A leucine at the very end of the target's chain marked one edge of the binding site, which otherwise spanned helical surface and loops. The target was a helix-turn-helix transcriptional regulator from Ferrimonas, possibly a single domain of it, and the binder was a 114-residue nanobody. All structures and binding outcomes below came from computation, and none was measured.

Target sequence: MAAPLTGLVNQQLIDDFSSRLAEFGLGRFYYTLLPNLFQKEKTLMDCDRSLDWKRFFNLKRMRYAVASDEDILRYREEYLQRFAHTDGNFRQGGFKPQWELLPCVWHDDGIPSRRLAGFRKLKQRHGFETRLVFYHVMPGREDIVGLCMLFSDKPADELETMLASSRQELAELIQAYSETFNALTFRSINPLANFGVLSPTCIQILAQVAEGFSSEEIGQQLFMTERGVNYHLDRARQILAARNRTNLVSKAYQQGVL

Starting nanobody: QVQLQESGGGLVQAGGSLRLSCAASGSVSRIDYAGWYRQAPGKQREFVAISTTSRELDAGSVKGRFTISRDNAKNTVYLQMNSLEPEDTAVYYCNVAVRSTQYWGQGTQVTVSA

Backbone model:
């Protein structure tokens, strides 16, 4: 289960965001970074220039999020296990944001009728009525999007009325706090680290390679075999599409893992 | 390592103004985030104003009276505090992030007399 980040974001900053969200009928949220999975058209036979996230990425493996409270992350865990794969709002292949219409309400009619009673019970257990979503492309990193899920005890039609007059003001508020969270926590919520695409051990090994240590030296220091170290490095080269060890270190820095 | 040195604190009468400075030195490549926080006796540390590379925010509690700014050539962060009230009395702390590693100053006392 994902945990709130502690010690990296001052709690009063989180509470201030929640208080400002309350002016829009909201208040609870979680924030994280995801790979940008909106694929470019491939009619020009472009080489893959991005990581093959479909092979490595699992949304259920998120370690940390910036969150208003721990309970909303417990909701997320159950939602992903029981409802997400059939929720029309969520389906990744059909999701293409109309950026000017964000934030937007995730209506309950996206949940199949046979599952709707269970979903309503899930919402009741976690004390909210309505979900909103906001995405933004991370400035300077078109391969990463910030995801802010927002929650309200208000009914969806009340929030749609609010959005009709205040959508842009709310979007600017969410963007401002999201950029602050990115600056404070990127090393922790970077999707490569935060979803276990590169394990903590692998990242530790990459740091040692960047300091100039050999696989044998790293193995001695981390109490693992040279073969085990090389396994992690070979996997990291595959994940980061690196040509050699020098390129691997360069790509690790470019991705912000180091 | 990055070291932060705050200055500019002191005693001021209500309605007055004060400018805090925070100079960063050491291994400072780029300041991704700068913030001012304050802590009054017996209270929790609270955010006052922050600046990222693209945006500035202030806490609702300061009602637009405080402005954060930067001088990147000097690696220095400022807090301009106007229309000071006795409730603004606190130790003020500078906070910066460099490559997502956070650093804190030791704090500077601001006292606002009635």
């Amino acid at each position: 289960m994902a945990a709130p980040l502690t010690g990296l974001v001052n709690q009063q900053l989180i509470d201030d965001f929640s208080s400002r969200l309350a002016e829009f009928g909201l208040g609870r949220f979680y924030y994280t970074l995801l790979p940008n999975l909106f694929q470019k058209e491939k009619t020009l036979m472009d080489c893959d220039r991005s990581l093959d996230w479909k092979r490595f990425f699992n949304l259920k493996r998120m370690r940390y999020a910036v969150a208003s409270d721990e309970d909303i992350l417990r909701y997320r865990e159950e939602y992903l296990q029981r409802f997400a794969h059939t929720d029309g709002n969520f389906r990744q292949g059909g999701f293409k944001p109309q950026w000017e219409l964000l934030p937007c309400v995730w209506h309950d009619d996206g949940i199949p009728s046979r599952r709707l009673a269970g979903f309503r019970k899930l919402k009741q257990r976690h004390g909210f009525e309505t979900r909103l979503v906001f995405y933004h492309v991370m400035p300077g990193r078109e391969d990463i999007v910030g995801l802010c899920m927002l929650f309200s005890d208000k009914p969806a039609d009340e929030l749609e009325t609010m959005l009709a007059s205040s959508r842009q003001e709310l979007a600017e508020l969410i963007q401002a706090y999201s950029e602050t969270f990115n600056a404070l926590t990127f090393r922790s919520i970077n999707p490569l680290a935060n979803f276990g695409v590169l394990s903590p051990t692998c990242i530790q090994i990459l740091a040692q390679v960047a300091e100039g240590f050999s696989s044998e030296e790293i193995g001695q220091q981390l109490f693992m075999t040279e073969r085990g170290v090389n396994y992690h490095l070979d996997r990291a080269r595959q994940i980061l599409a690196a040509r050699n060890r020098t390129n691997l270190v360069s790509k690790a820095y470019q991705q912000g893992v180091l | 390592q990055v070291q932060l040195q705050e200055s500019g604190g002191g005693l001021v009468q209500a309605g007055g103004s004060l400018r805090l400075s925070c100079a960063a030195s050491g291994s400072v490549s780029r300041i991704d985030y700068a913030g001012w926080y304050r802590q009054a006796p017996g209270k929790q540390r609270e955010f006052v104003a922050i600046s990222t590379t693209s945006r500035e925010l202030d806490a609702g509690s300061v009602k637009g009276r405080f402005t954060i700014s930067r001088d990147n050539a000097k690696n220095t962060v400022y807090l301009q505090m106007n229309s000071l009230e006795p409730e603004d009395t606190a130790v003020y702390y500078c906070n910066v992030a460099v490559r997502s590693t956070q650093y804190w100053g030791q704090g500077t006392q601001v006292t606002v007399s009635a």

Residues were numbered sequentially along each chain, without an antibody scheme. Every swap was made in the nanobody, and each design was built on and compared with the current lead, initially the starting sequence.

The first design, L57V, shortened a CDR2 leucine that rested against target A176 and Y177. The predicted effect was unfavorable for binding. Valine kept the same partners but, being a carbon smaller, probably filled the space less well.

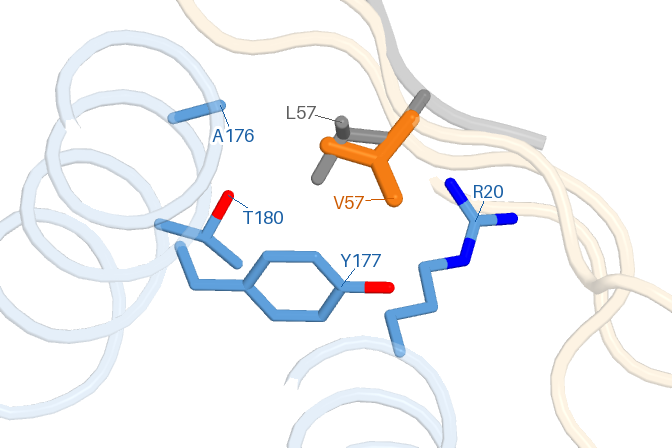
L57V near target R20, A176, Y177 and T180, with the old side chain gray, the new one orange and target residues blue. Here and below, any dashes link polar atoms that lie close in one sampled model; the discussion ignores those that don't recur across predictions.

R55K replaced a CDR2 arginine that lay along target Q175, A176 and E179 and formed a salt bridge with E179. The variant was predicted to engage the target about as strongly as the current lead, which stayed in place. Lysine touched only A176, suggesting that the salt bridge contributed little.

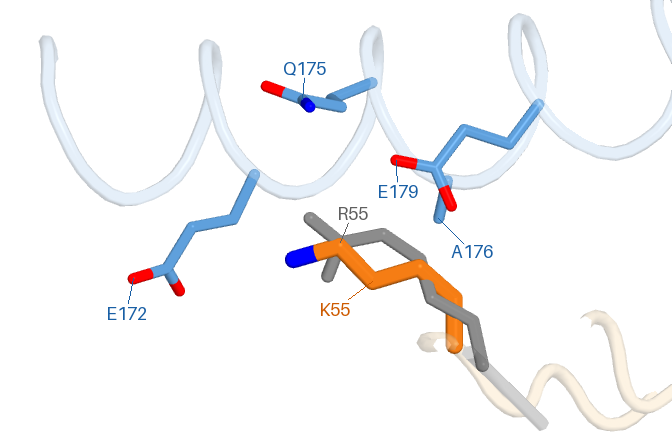
R55K beside target E172, Q175, A176 and E179.

L57S put a small polar residue where leucine met target A176 and Y177. The modelled grip was far looser than before. Serine held no lasting contact, probably leaving this nonpolar patch uncovered. Elsewhere, binder E46 lost target Q12, while binder S100 gained a hydrogen bond to the target R187 backbone.

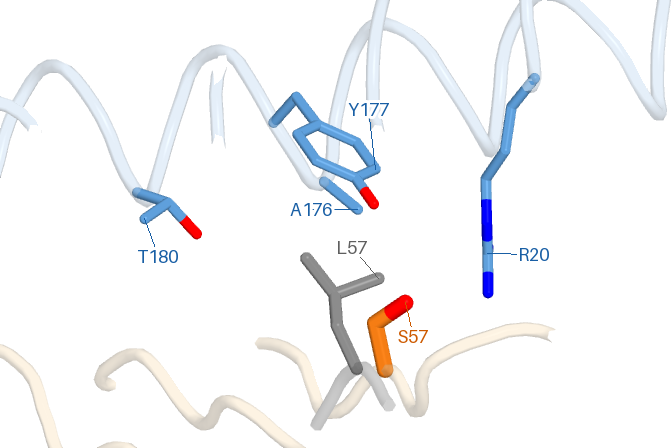
L57S with target R20, A176, Y177 and T180.

A59E altered a CDR2 alanine that only grazed target D16 and R20. The variant lost predicted affinity. The new carboxylate sat near D16, so repulsion between like charges was the likely cause.

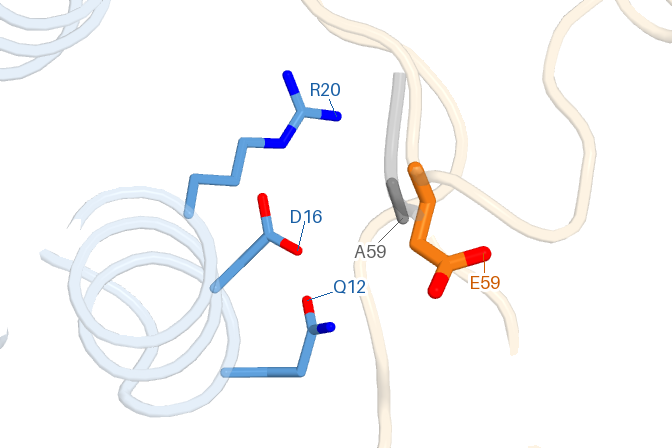
A59E near target Q12, D16 and R20.

Q102A truncated a CDR3 glutamine that hydrogen-bonded to the backbone of target L8 and leaned on L184. The computed effect was strongly unfavorable. No reliable pose emerged, so new contacts could not be assigned, but alanine had neither the reach nor the amide to stand in for glutamine.

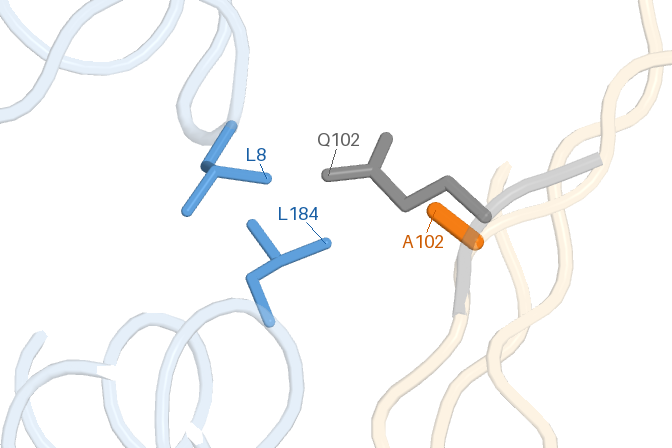
Q102A with target L8 and L184.

The next design paired D58T with Q102R. In CDR2, D58 had made a backbone hydrogen bond with target R20, while Q102 had linked target L8 and L184. The variant was predicted to engage the target much less strongly than the current lead. Each new residue merely brushed the old partners, and binder R99 lost its bond to the target L258 backbone, although binder L57 gained target T180. Either swap could have been responsible.

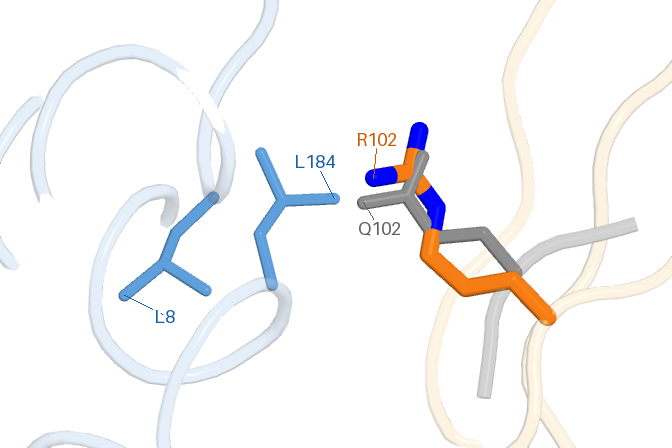
Q102R with target L8 and L184.

L57E introduced a charge in place of the leucine lying on target A176 and Y177. The predicted grip was much looser, and the variant could not be placed with confidence. The cost of burying a carboxylate against nonpolar surface was a plausible explanation.

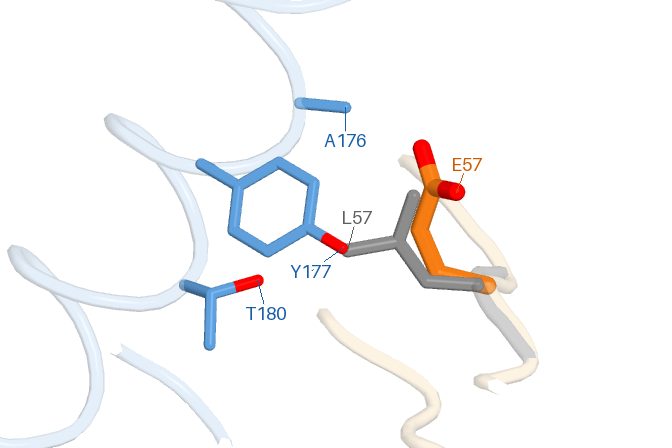
L57E, overlaid on the earlier design's pose, with target A176, Y177 and T180.

R99F replaced a CDR3 arginine that bonded to the target L258 backbone and, through its own backbone, to target R187, whose positive charge lay close by. The variant roughly kept its predicted affinity and was not carried forward. Phenylalanine retained only the backbone bond to R187. Relief of charge repulsion may have offset the lost L258 bond.

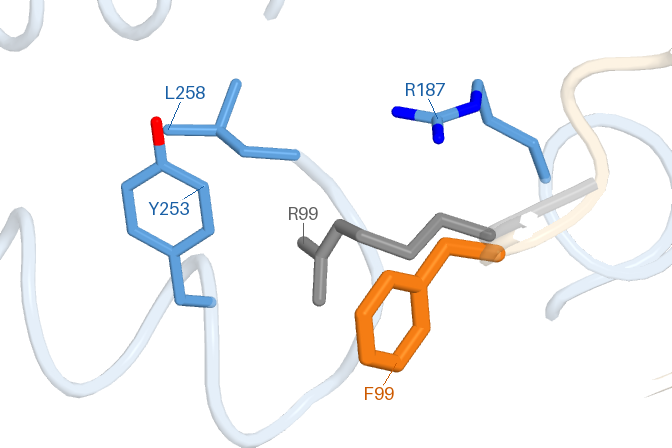
R99F near target R187, Y253 and L258.

Q102N kept the amide but shortened the side chain that reached target L8 and L184. The modelled effect was very unfavorable for binding. Asparagine missed L8 and scarcely met L184, and binder R99 lost target L258. An amide apparently needed glutamine's length to bond here.

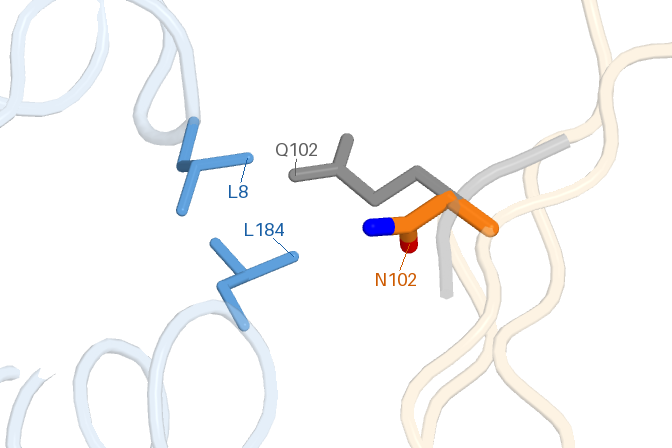
Q102N with target L8 and L184.

R99S and Q102S together replaced the arginine bonded to target R187 and L258 and the glutamine contacting target L8 and L184. The variant was computed to engage the target far less strongly than the current lead. The serines made only glancing contact, with R187 and L184 respectively. Losing Q102 could have sufficed, given the single swaps there, but its share was not isolated.

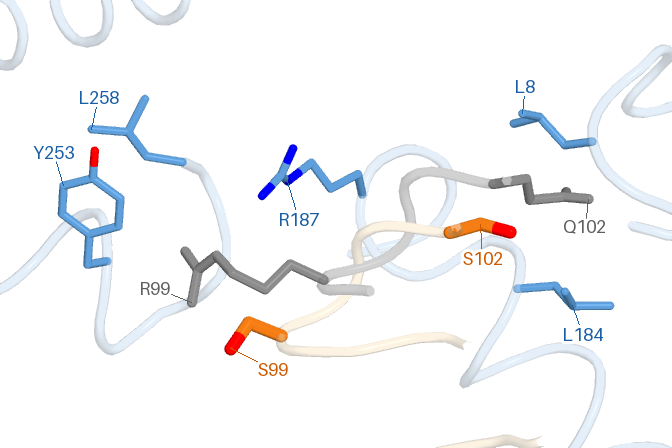
R99S and Q102S with target L8, L184, R187, Y253 and L258.

Another design combined I50V, at a CDR2 residue touching target T180, with L57N, at the leucine on target A176 and Y177. Its predicted grip was looser than before. V50 still met T180, but N57 kept only Y177. Binder Y33 and Y37 gained contacts around target N10, Q12 and L13, while binder E46 lost Q12 and R99 lost its hydrogen bonds. Polarity at position 57 was a plausible cause, though the swaps were not separated.

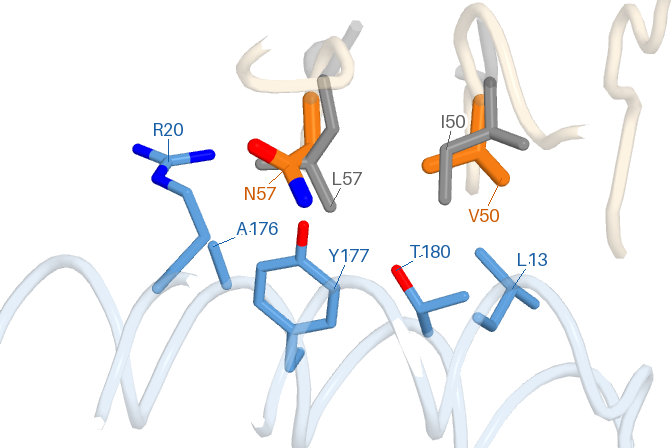
L57N and I50V with target L13, R20, A176, Y177 and T180.

L57I exchanged the leucine on target A176 and Y177 for its isomer. The variant gained predicted affinity and became the current lead. Its partners were unchanged, so the contacts did not explain the gain. Isoleucine may have fitted better while retaining the bulk that valine lacked.

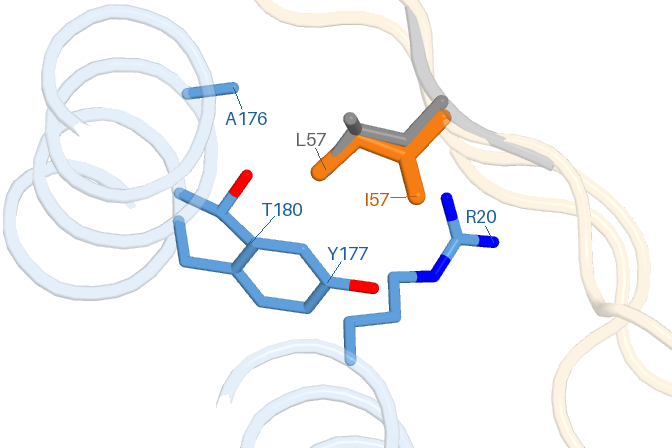
L57I with target R20, A176, Y177 and T180.

R55Y and S100I were introduced together. R55 had lain along target Q175, A176 and E179, ion-paired with E179. In the current lead, CDR3 residue S100 touched target F186 and R187 and bonded to the F186 backbone. The computed effect was favorable, and both swaps were carried forward. Y55 covered the same residues without the salt bridge, while I100 extended its contacts to target G256 and L258 and made a backbone bond to R187. Binder T52 gained a hydrogen bond to E179, and binder D58 a salt bridge with target R20. Broader packing may have helped, but neither swap could be credited alone.

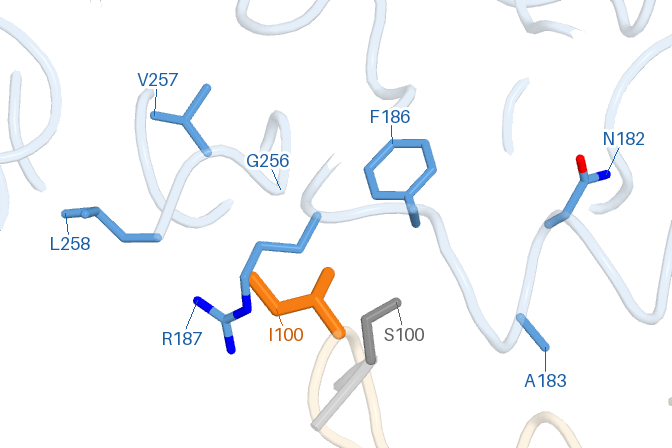
S100I among target N182, A183, F186, R187, G256, V257 and L258.

D58Y removed the aspartate that held target R20 by a salt bridge and a backbone hydrogen bond. The variant was predicted to engage the target more strongly than the current lead and took its place. Tyrosine hardly touched R20, so local contacts did not account for the result. Binder Y55 gained a hydrogen bond to target Q175 and binder G60 lost one to target D16, hinting that CDR2 had settled differently.

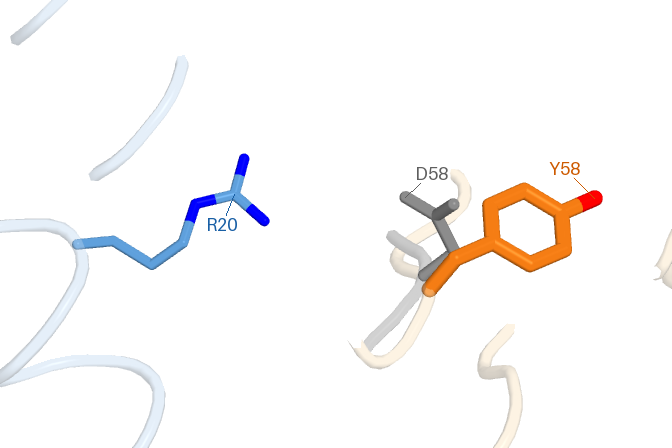
D58Y beside target R20.

Y55I replaced the tyrosine that bonded to target Q175 and lay across A176 and E179. The modelled grip was far looser than before. Isoleucine reached only A176, and binder T52 and S54 lost bonds to E179. Lysine had been tolerated in an earlier background with equally sparse contact, so isoleucine's branching near the backbone may have disturbed the loop.

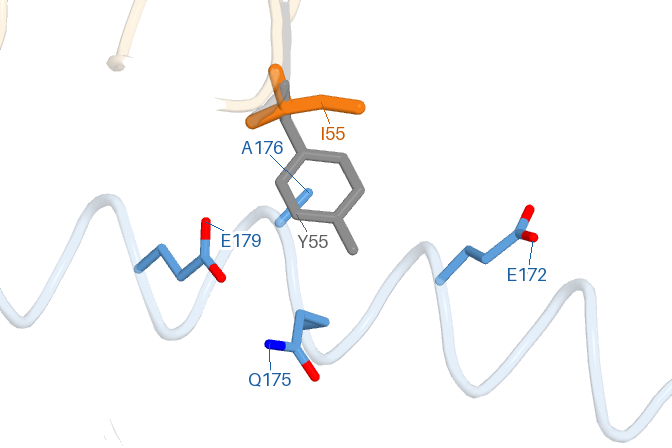
Y55I with target E172, Q175, A176 and E179.

T52A trimmed the CDR2 threonine that bonded to target E179 and touched T180. The variant lost predicted affinity. Alanine made no persistent contact, and binder S54 also lost its bonds to E179, suggesting that threonine helped organize the loop around that carboxylate.

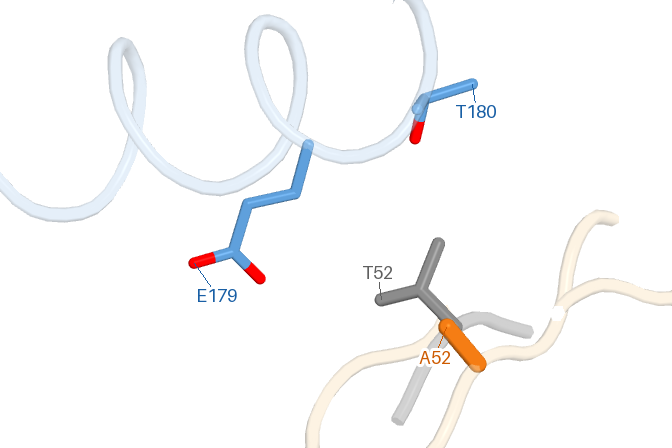
T52A with target E179 and T180.

The best design overall carried R55Y, L57I, D58Y and S100I. It was predicted to bind far better than the starting nanobody, with a confidently modelled interface.

Final nanobody: QVQLQESGGGLVQAGGSLRLSCAASGSVSRIDYAGWYRQAPGKQREFVAISTTSYEIYAGSVKGRFTISRDNAKNTVYLQMNSLEPEDTAVYYCNVAVRITQYWGQGTQVTVSA

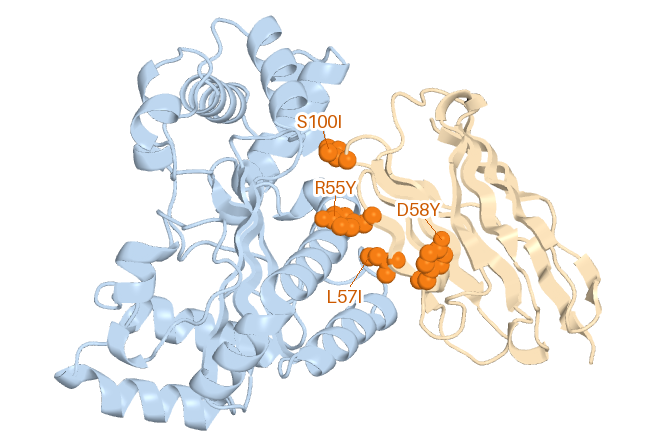
The final complex, with the target pale blue, the nanobody pale orange and side chains differing from the start shown as orange spheres.

Taken together, the predictions favored a full-sized nonpolar side chain, preferably isoleucine, at binder position 57 against target A176 and Y177. They favored glutamine at 102, reaching the target L8 backbone and L184, and threonine at 52, bonding to target E179. Tyrosine at 55, along target Q175 to E179, and isoleucine at 100, near target F186, R187 and L258, were favored as a pair. Tyrosine was also preferred at 58, for unclear reasons, while position 99 tolerated phenylalanine. The salt bridges to target E179 and R20 appeared dispensable. The predictions argued against small, polar or charged residues at 57, shorter side chains at 102, isoleucine at 55, alanine at 52, and an acid at 59 beside target D16.